# Fitting a nanobody to a DUF29 family protein

How does a binder grip a surface where greasy side chains sit among acids and amides? Covering nonpolar groups is generally favorable, but covering polar ones takes away their water, a cost that hydrogen bonds or salt bridges must repay. This site on a cyanobacterial DUF29 family protein poses that problem across helices and the loops beside them. All structures and outcomes here are computed by a structural model, so they are plausible but untested.

The target sequence: MTQELVDLRRSIVEGRYTDALAIVDELEGMSRQAILRNIQAFVRILLIHLIKNQLEQQLSNSWAASIRNSIVEIKRLNLKDNKTSYYLDLDEWDSTLEDEFESAIRDASVEVLNGSYSEFQISEMVDREQVIMMARKLLRLTYSHTVKELPAIVSESLTQFPGGEDWKAGRKNSK

The starting nanobody: QVQLQESGGGLVQAGGSLRLSCAASGNRVVMLKLGWYRQAPGKEREFVAAIHTSGTAKYADSVKGRFTISRDNAKNTVYLQMNSLKPEDTAVYYCASVVRDYWGQGTQVTVSS

The two are predicted to dock like this:
């Protein structure tokens, strides 16, 4: 039981209804922030793999799965319980994408190009605007497709990404 | 093995056009950002244009609007379309891997007045 729920119960028992309504508002704000933090975590995973895709010019089953699963989980979190509205609308992604980008660069630097470059070098190598554009392309799919449809639709979209035709055909690229 | 092979240089009259090509090979980092530099007699080598594997291009101020850089990732080839050429564009043009600082042998462009 969170302290807020304890205080809510006490305020109702003591007849302090203005205080009770303020606590309800606080709990709603906390729930929204928890959802937004989870969305941000999946956005980071998405960006990590789009950075790897751009710099390596290839896809793997593992990278495709990470991108696909991130998009699906973002939709699950972003679609409100009413099934008709979202916490973040299509035009509201830029700040989230920008905020997570530097962390995604740092995490991608561990593995991309055999870990041979510092995060500062990777940051200079990446075409940031193109990665963000590709992320928005995939996020747009969440507003026009159901959770059940998304895995196949994202996989189809990924065939048009760098190395996507080779990935579709099962061809392996030299790193 | 990194290889950068320029072609398409030559003699052209002022106001004319030339298209330079660079056939490139190397690992993905070599290929990540390819570009053109030029060096006129008695001058330092200067940046002309570069293009990222994503397609994003950048240009020196002196060539903006006249030169266009492009690339064909399938052929590992970069092109420099040079229009409205001026005598001051006369130089040896070098293809370069910007990230790895590799250079081709150069191709001469001469613009007559």
């Amino acid at each position: 039981m969170t302290q807020e729920l304890v205080d809510l119960r006490r305020s109702i028992v003591e007849g302090r209804y203005t205080d009770a309504l303020a606590i309800v508002d606080e709990l709603e704000g906390m729930s929204r922030q928890a959802i937004l933090r989870n969305i941000q975590a999946f956005v980071r995973i998405l960006l990590i793999h789009l950075i790897k895709n751009q710099l390596e010019q290839q896809l793997s089953n593992s990278w495709a799965a990470s991108i696909r699963n991130s998009i699906v989980e973002i939709k699950r979190l972003n679609l409100k319980d009413n099934k008709t509205s979202y916490y973040l609308d299509l035009d509201e992604w830029d700040s989230t994408l920008e905020d997570e980008f530097e962390s995604a660069i740092r995490d991608a630097s561990v593995e991309v190009l055999n870990g041979s470059y510092s995060e500062f070098q990777i940051s200079e190598m990446v075409d940031r605007e193109q990665v963000i554009m590709m992320a928005r392309k995939l996020l747009r799919l969440t507003y026009s497709h159901t959770v059940k449809e998304l895995p196949a639709i994202v996989s189809e979209s990924l065939t048009q990404f760098p190395g996507g035709e080779d990935w579709k055909a099962g061809r392996k690229n030299s790193k | 093995q990194v290889q950068l092979q320029e072609s398409g240089g030559g003699l052209v009259q002022a106001g004319g056009s030339l298209r330079l090509s660079c056939a490139a090979s190397g690992n993905r980092v070599v290929m990540l950002k390819l570009g053109w530099y030029r060096q006129a007699p008695g001058k330092e080598r200067e940046f002309v244009a570069a293009i990222h594997t994503s397609g994003t291009a950048k240009y020196a101020d002196s060539v903006k609007g006249r030169f266009t850089i492009s690339r064909d990732n399938a052929k590992n080839t970069v092109y420099l379309q040079m229009n409205s050429l001026k005598p001051e564009d006369t130089a040896v043009y070098y293809c370069a891997s910007v990230v790895r600082d590799y250079w081709g042998q150069g191709t001469q462009v001469t613009v007559s007045s």

Residues are numbered sequentially along each chain, not by an antibody scheme.

At the start, the binder's CDR1 places Arg28 against target Glu56, Val29 against Leu113 and Tyr117, and Leu32 against Leu55 and Met125. In CDR2, His52, Ser54 and Thr56 gather around target Asp127, while Val99 of CDR3 touches target Met125. Each trial makes one or more swaps in the best design so far, which we call the template, and is judged against it.

## Trial 1: R28W

Is R28W likely to hurt the interaction with the target? Yes, predicted binding is weaker.

In the template, the binder's Arg28 lies along target Glu56 and hydrogen-bonds to the backbone of Glu56 and Ser174. With tryptophan there, the model cannot place the binder reliably. Arginine offers a flexible reach and a positive tip rich in hydrogen-bond donors, which probably suits this acidic spot better than a rigid, neutral ring. Arg28 stays.

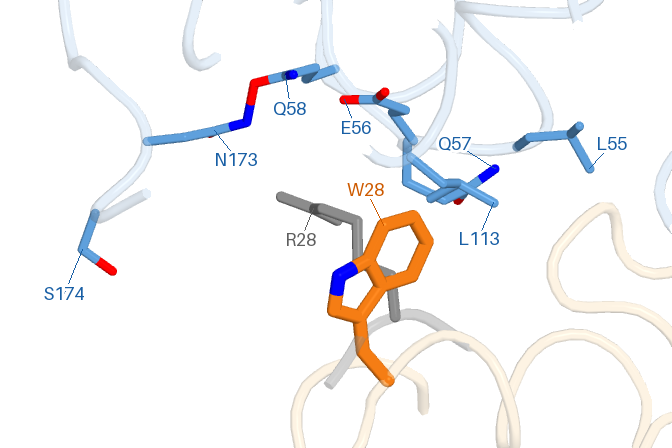
R28W is shown near target Leu55, Glu56 and Ser174, with the old side chain in gray, the new one in orange and target residues in blue. In every panel, a dashed line is a polar contact in that particular model; a bond that most other predictions lack is treated as absent in the text.

## Trial 2: H52F

Does H52F improve or worsen binding? It improves predicted binding by a wide margin.

The binder's His52, in CDR2, touches target Gln54 and Asp127 and hydrogen-bonds to the backbone of Met125. Phenylalanine gives up that bond and the Gln54 contact, resting instead on Val126 and Asp127. A nonpolar ring against valine is plausibly worth more here than the lost bond.

Other binder residues adjust. Arg28 gains a hydrogen bond to the target's Leu55 backbone, and Val98 reaches Met125 as Leu32 leaves it. Thr56 settles against Asp127, while Ser54 keeps only its hydrogen bond to that residue. The H52F design becomes the template.

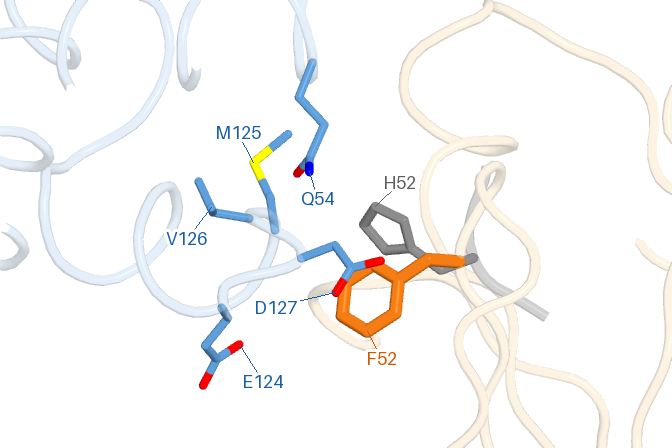
H52F is shown with target Gln54, Met125, Val126 and Asp127.

## Trial 3: T56E

What is the net effect of T56E? The model predicts a large loss in binding.

The binder's Thr56 nestles against target Asp127 and hydrogen-bonds to it. The glutamate variant has no dependable bound arrangement. We can infer why: it removes a small hydrogen-bond donor and brings a longer, negative side chain toward target Asp127 and Glu129. The template is unchanged.

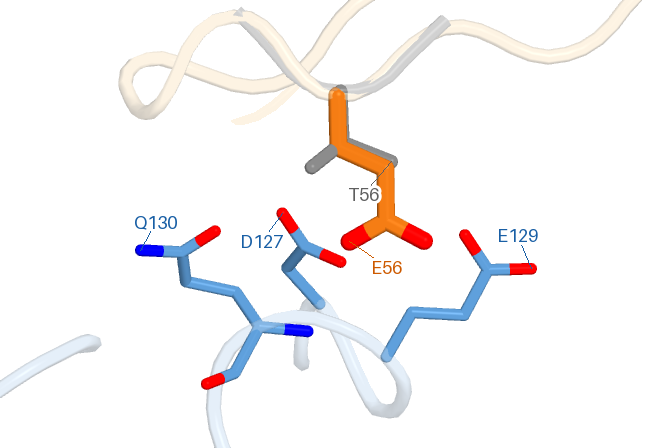
T56E is laid onto the earlier design's pose, near target Asp127, Glu129 and Gln130.

## Trial 4: T56K

Is T56K likely to make the binder stickier? No, it is predicted to be far less sticky.

Lysine might seem a natural partner for target Asp127, yet once it replaces threonine's hydrogen bond and close fit, the model again finds no convincing complex. Since both charges fare badly, repulsion cannot be the whole story. The position more likely needs a short side chain with a well-placed hydroxyl. Thr56 stays.

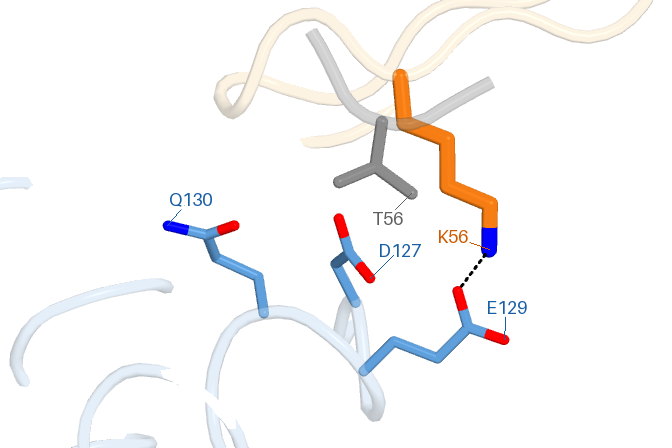
T56K is shown beside target Asp127, Glu129 and Gln130.

## Trial 5: S54Y

For binding, should we keep S54Y or toss it? Toss it, because predicted binding falls sharply.

The binder's Ser54, also in CDR2, hydrogen-bonds to target Asp127 and touches Gln130. With tyrosine, the binder's placement becomes uncertain. Both residues carry a hydroxyl, but tyrosine holds it at the far end of a bulky ring, probably too far out to serve the same partner.

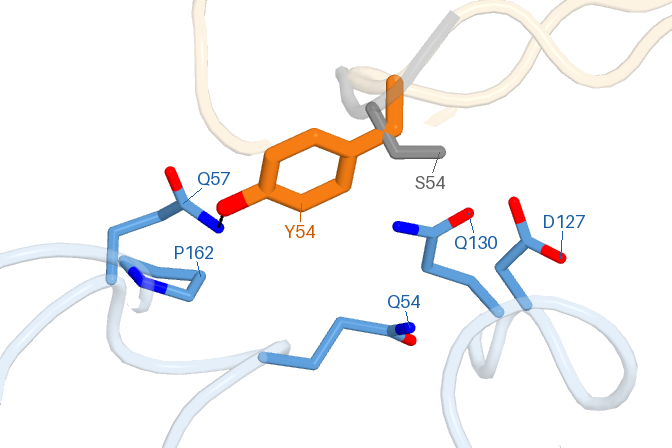
S54Y is shown among target Gln54, Gln57, Asp127 and Gln130.

## Trial 6: F52M/T56V

Would F52M/T56V be expected to hurt the interaction? Yes, the predicted damage is large.

Methionine replaces the binder's ring on target Val126 and Asp127 with a flexible chain. Valine keeps roughly the shape of Thr56 but lacks the hydroxyl that bonds to Asp127. No trustworthy complex emerges. Either loss could be responsible, and because the swaps come together we cannot divide the blame. Neither is carried forward.

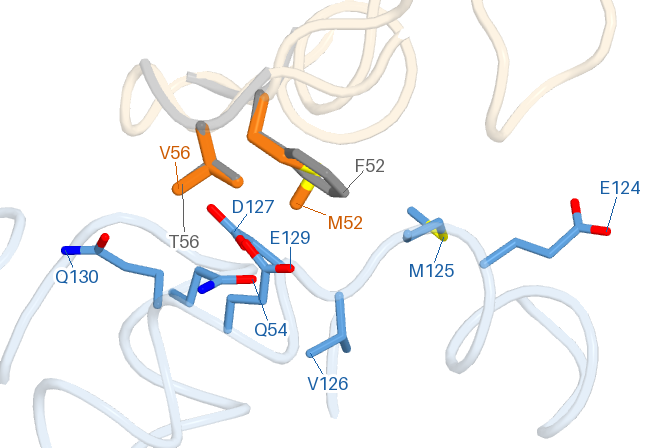
F52M/T56V is laid onto the earlier design's pose, near target Val126, Asp127 and Glu129.

## Trial 7: R28L/F52H

Does R28L/F52H improve or worsen the hold on the target? It worsens it, according to the model.

In the current template, the binder's Arg28 forms a salt bridge with target Glu56 and hydrogen-bonds to the backbone of Leu55 and Glu56. Leucine still touches Glu56 but can make none of those polar bonds. His52 resumes its original contacts with target Gln54, Asp127 and the Met125 backbone, giving up Val126.

In CDR3, Val98 loses target Met125, and Arg100 loses a salt bridge with Glu124. Trial 2 already favors phenylalanine over histidine, so we cannot tell how much leucine adds to the decline. The template stands.

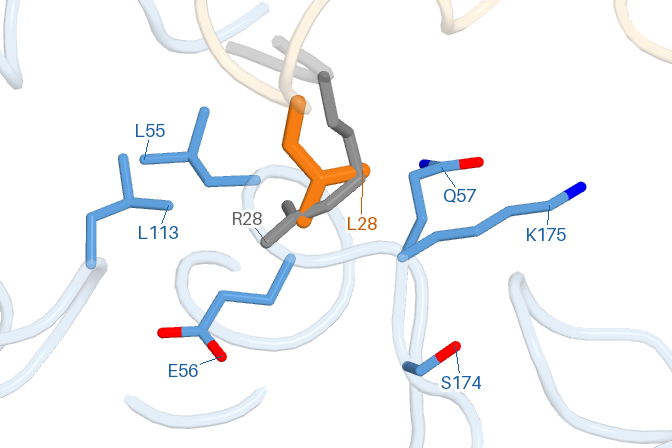
R28L is shown near target Leu55, Glu56 and Gln57.

## Trial 8: F52V

On balance, what does F52V do to binding? It brings a large predicted loss.

The binder's Phe52 covers target Val126 and Asp127, whereas the valine variant cannot be positioned with any assurance. Valine is nonpolar too, so greasiness alone seems insufficient. Phenylalanine and histidine both support a defined complex, suggesting that the reach and flat face of a ring matter. Phe52 stays.

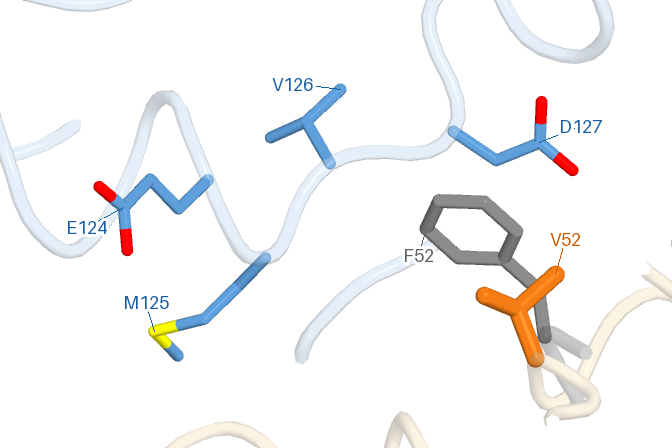
F52V is shown with target Glu124, Met125, Val126 and Asp127.

## Trial 9: F52L/T53W

Should we expect a stickier binder from F52L/T53W? No, the model predicts a much weaker hold.

Leucine removes the ring from target Val126 and Asp127, while tryptophan adds bulk at the binder's position 53, where threonine has no lasting contact with the target. The model settles on no clear way to bind. This agrees with a need for a ring at 52, though crowding by tryptophan could also explain it. Both swaps are dropped.

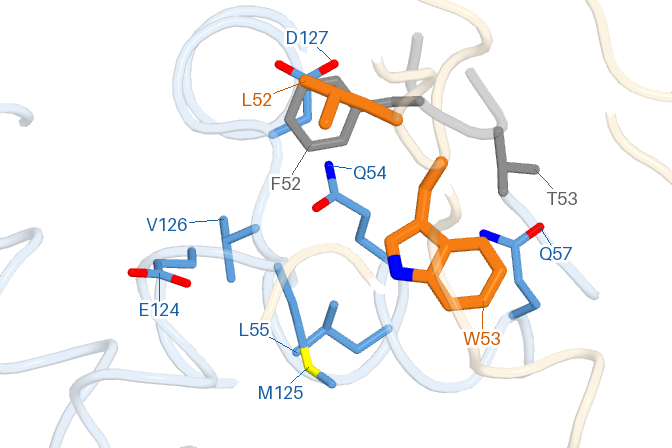
F52L/T53W is shown near target Gln54, Gln57, Val126 and Asp127.

## Trial 10: V99L

Is V99L one to keep or to toss? Keep it, as predicted binding improves greatly.

In this template, the binder's Val99 in CDR3 touches only target Gln121. Leucine retains that contact and extends to Tyr117 and Met125. Its extra carbon and more distant branch probably let it fill a largely nonpolar space that valine leaves open. The template now carries H52F/V99L.

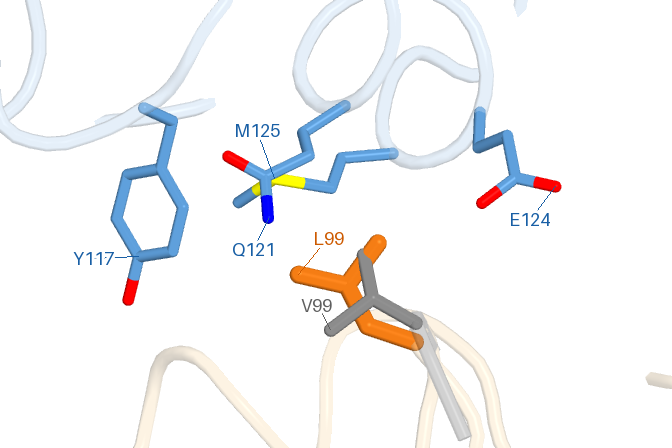
V99L is shown with target Tyr117, Gln121, Glu124 and Met125.

## Trial 11: R100G

Is R100G likely to harm the interaction? Yes, predicted binding suffers badly.

The binder's Arg100 forms a salt bridge with target Glu124. Glycine makes no steady contact, and nearby Val98 also loses touch with target Met125. The missing charge pair is the most direct explanation, although glycine's flexibility may also loosen CDR3. Arg100 stays.

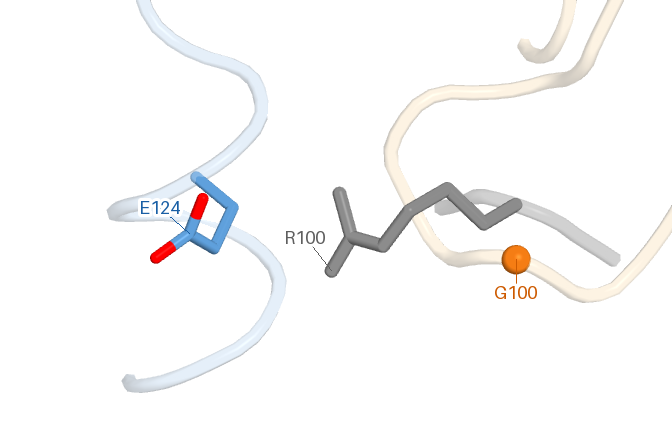
R100G is shown opposite target Glu124.

## Trial 12: V30G/T53L

Does V30G/T53L strengthen or weaken binding? It strengthens it in the prediction.

The binder's position 30, in CDR1, has no persistent target contact as either valine or glycine. At 53, leucine reaches target Gln57, which threonine does not, and Arg28 also picks up a hydrogen bond to the target's Glu56 backbone.

Leucine may help by covering part of the glutamine, and glycine may let CDR1 settle differently. Neither is tested alone, so the credit belongs to the pair. Both join the template.

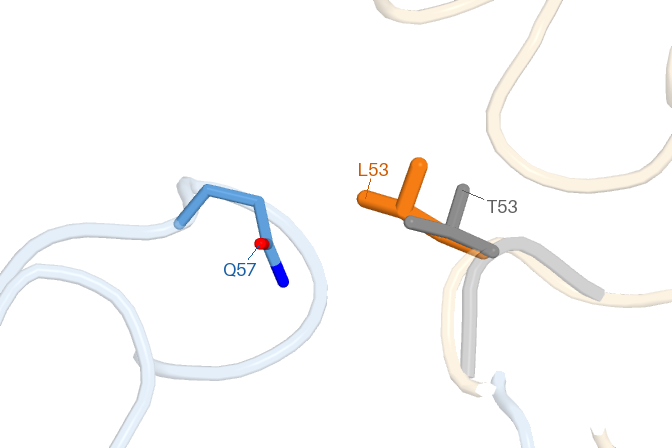
T53L is shown beside target Gln57.

## Trial 13: V98S

What is the net result of V98S? Predicted binding is about the same.

Serine at the binder's position 98 touches target Met125, just as valine does. Elsewhere, the binder's Val29 gains contact with Met125, while Arg28 loses its hydrogen bond to the Glu56 backbone. These shifts may offset each other, and this CDR3 position appears to accept either small residue. With no clear gain, the template keeps Val98.

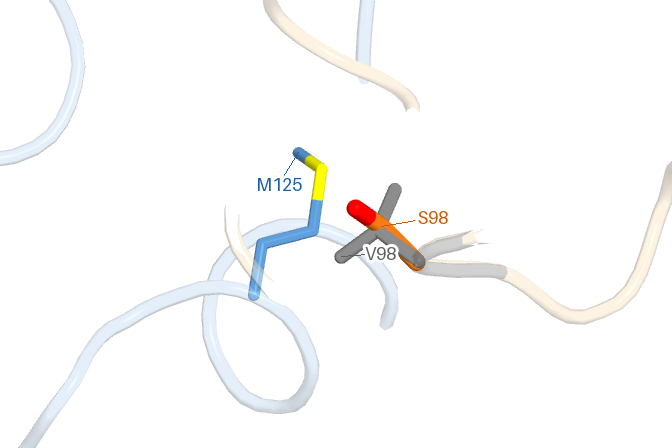
V98S is shown next to target Met125.

## Trial 14: S54E/K58T

Will S54E/K58T make the binder any stickier? No, it is expected to bind far less well.

In the template, Ser54 hydrogen-bonds to target Asp127 and touches Gln130, while the binder's Lys58 forms a salt bridge with target Glu129. The variant yields no credible bound structure. Glutamate puts a larger, negative group where a donor was, and threonine removes a positive partner. Both plausibly clash with the needs of this acidic stretch, but their effects cannot be separated. Neither is kept.

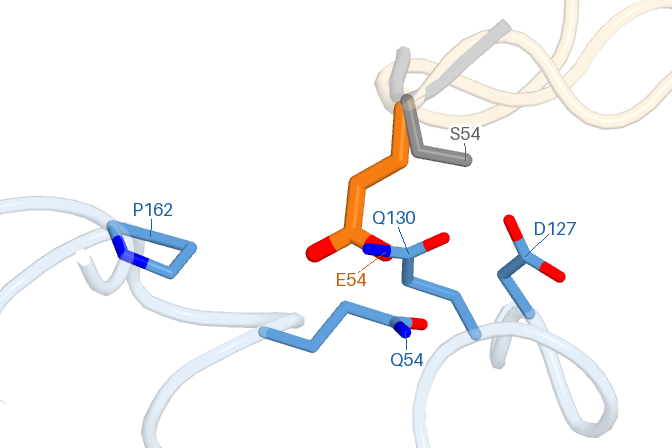
S54E is laid onto the earlier design's pose, near target Gln54, Asp127 and Gln130.

## Trial 15: F52V

With the present template, is F52V worth keeping? No, predicted binding drops steeply.

As in trial 8, removing the binder's ring from target Val126 and Asp127 leaves the model without a reliable complex. The swaps adopted since then apparently cannot make up for it, so Phe52 remains.

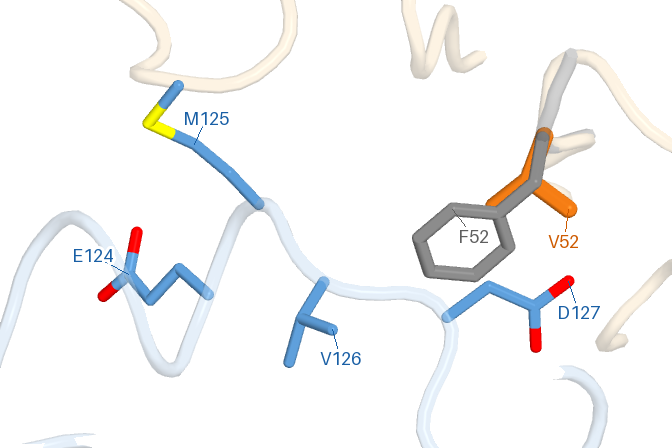
F52V is shown beside target Met125, Val126 and Asp127.

## What this target wants from a binder

The best design comes from trial 12 and carries V30G/H52F/T53L/V99L. Its interface is modelled with confidence, and its predicted binding is far better than that of the starting nanobody.

The final sequence: QVQLQESGGGLVQAGGSLRLSCAASGNRVGMLKLGWYRQAPGKEREFVAAIFLSGTAKYADSVKGRFTISRDNAKNTVYLQMNSLKPEDTAVYYCASVLRDYWGQGTQVTVSS

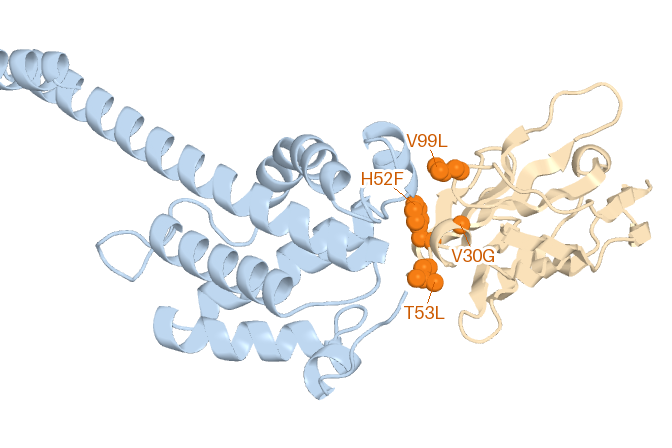
The whole final complex is shown with the target in pale blue, the binder in pale orange and the side chains that differ from the start as orange spheres.

The predictions favor nonpolar side chains of the right shape: phenylalanine at binder position 52, against target Val126 and Asp127, and leucine at 99, against Tyr117, Gln121, Glu124 and Met125. Leu53 beside target Gln57 is favored in combination with Gly30, while position 98 accepts valine or serine. The binder's Val29 and Leu32 add nonpolar contacts, and Lys33 bonds to the target's Glu124 backbone, but these three are never varied.

The target's acids call for matched partners. The model favors small hydroxyl residues, Ser54 and Thr56, at Asp127, with Arg28 facing Glu56 and Arg100 facing Glu124. Lys58 pairs with target Glu129, though its contribution is never isolated.

The predictions argue against losing the ring at binder position 52, adding bulk at 54, placing a long charged side chain of either sign at 56, or giving up the arginines at 28 and 100.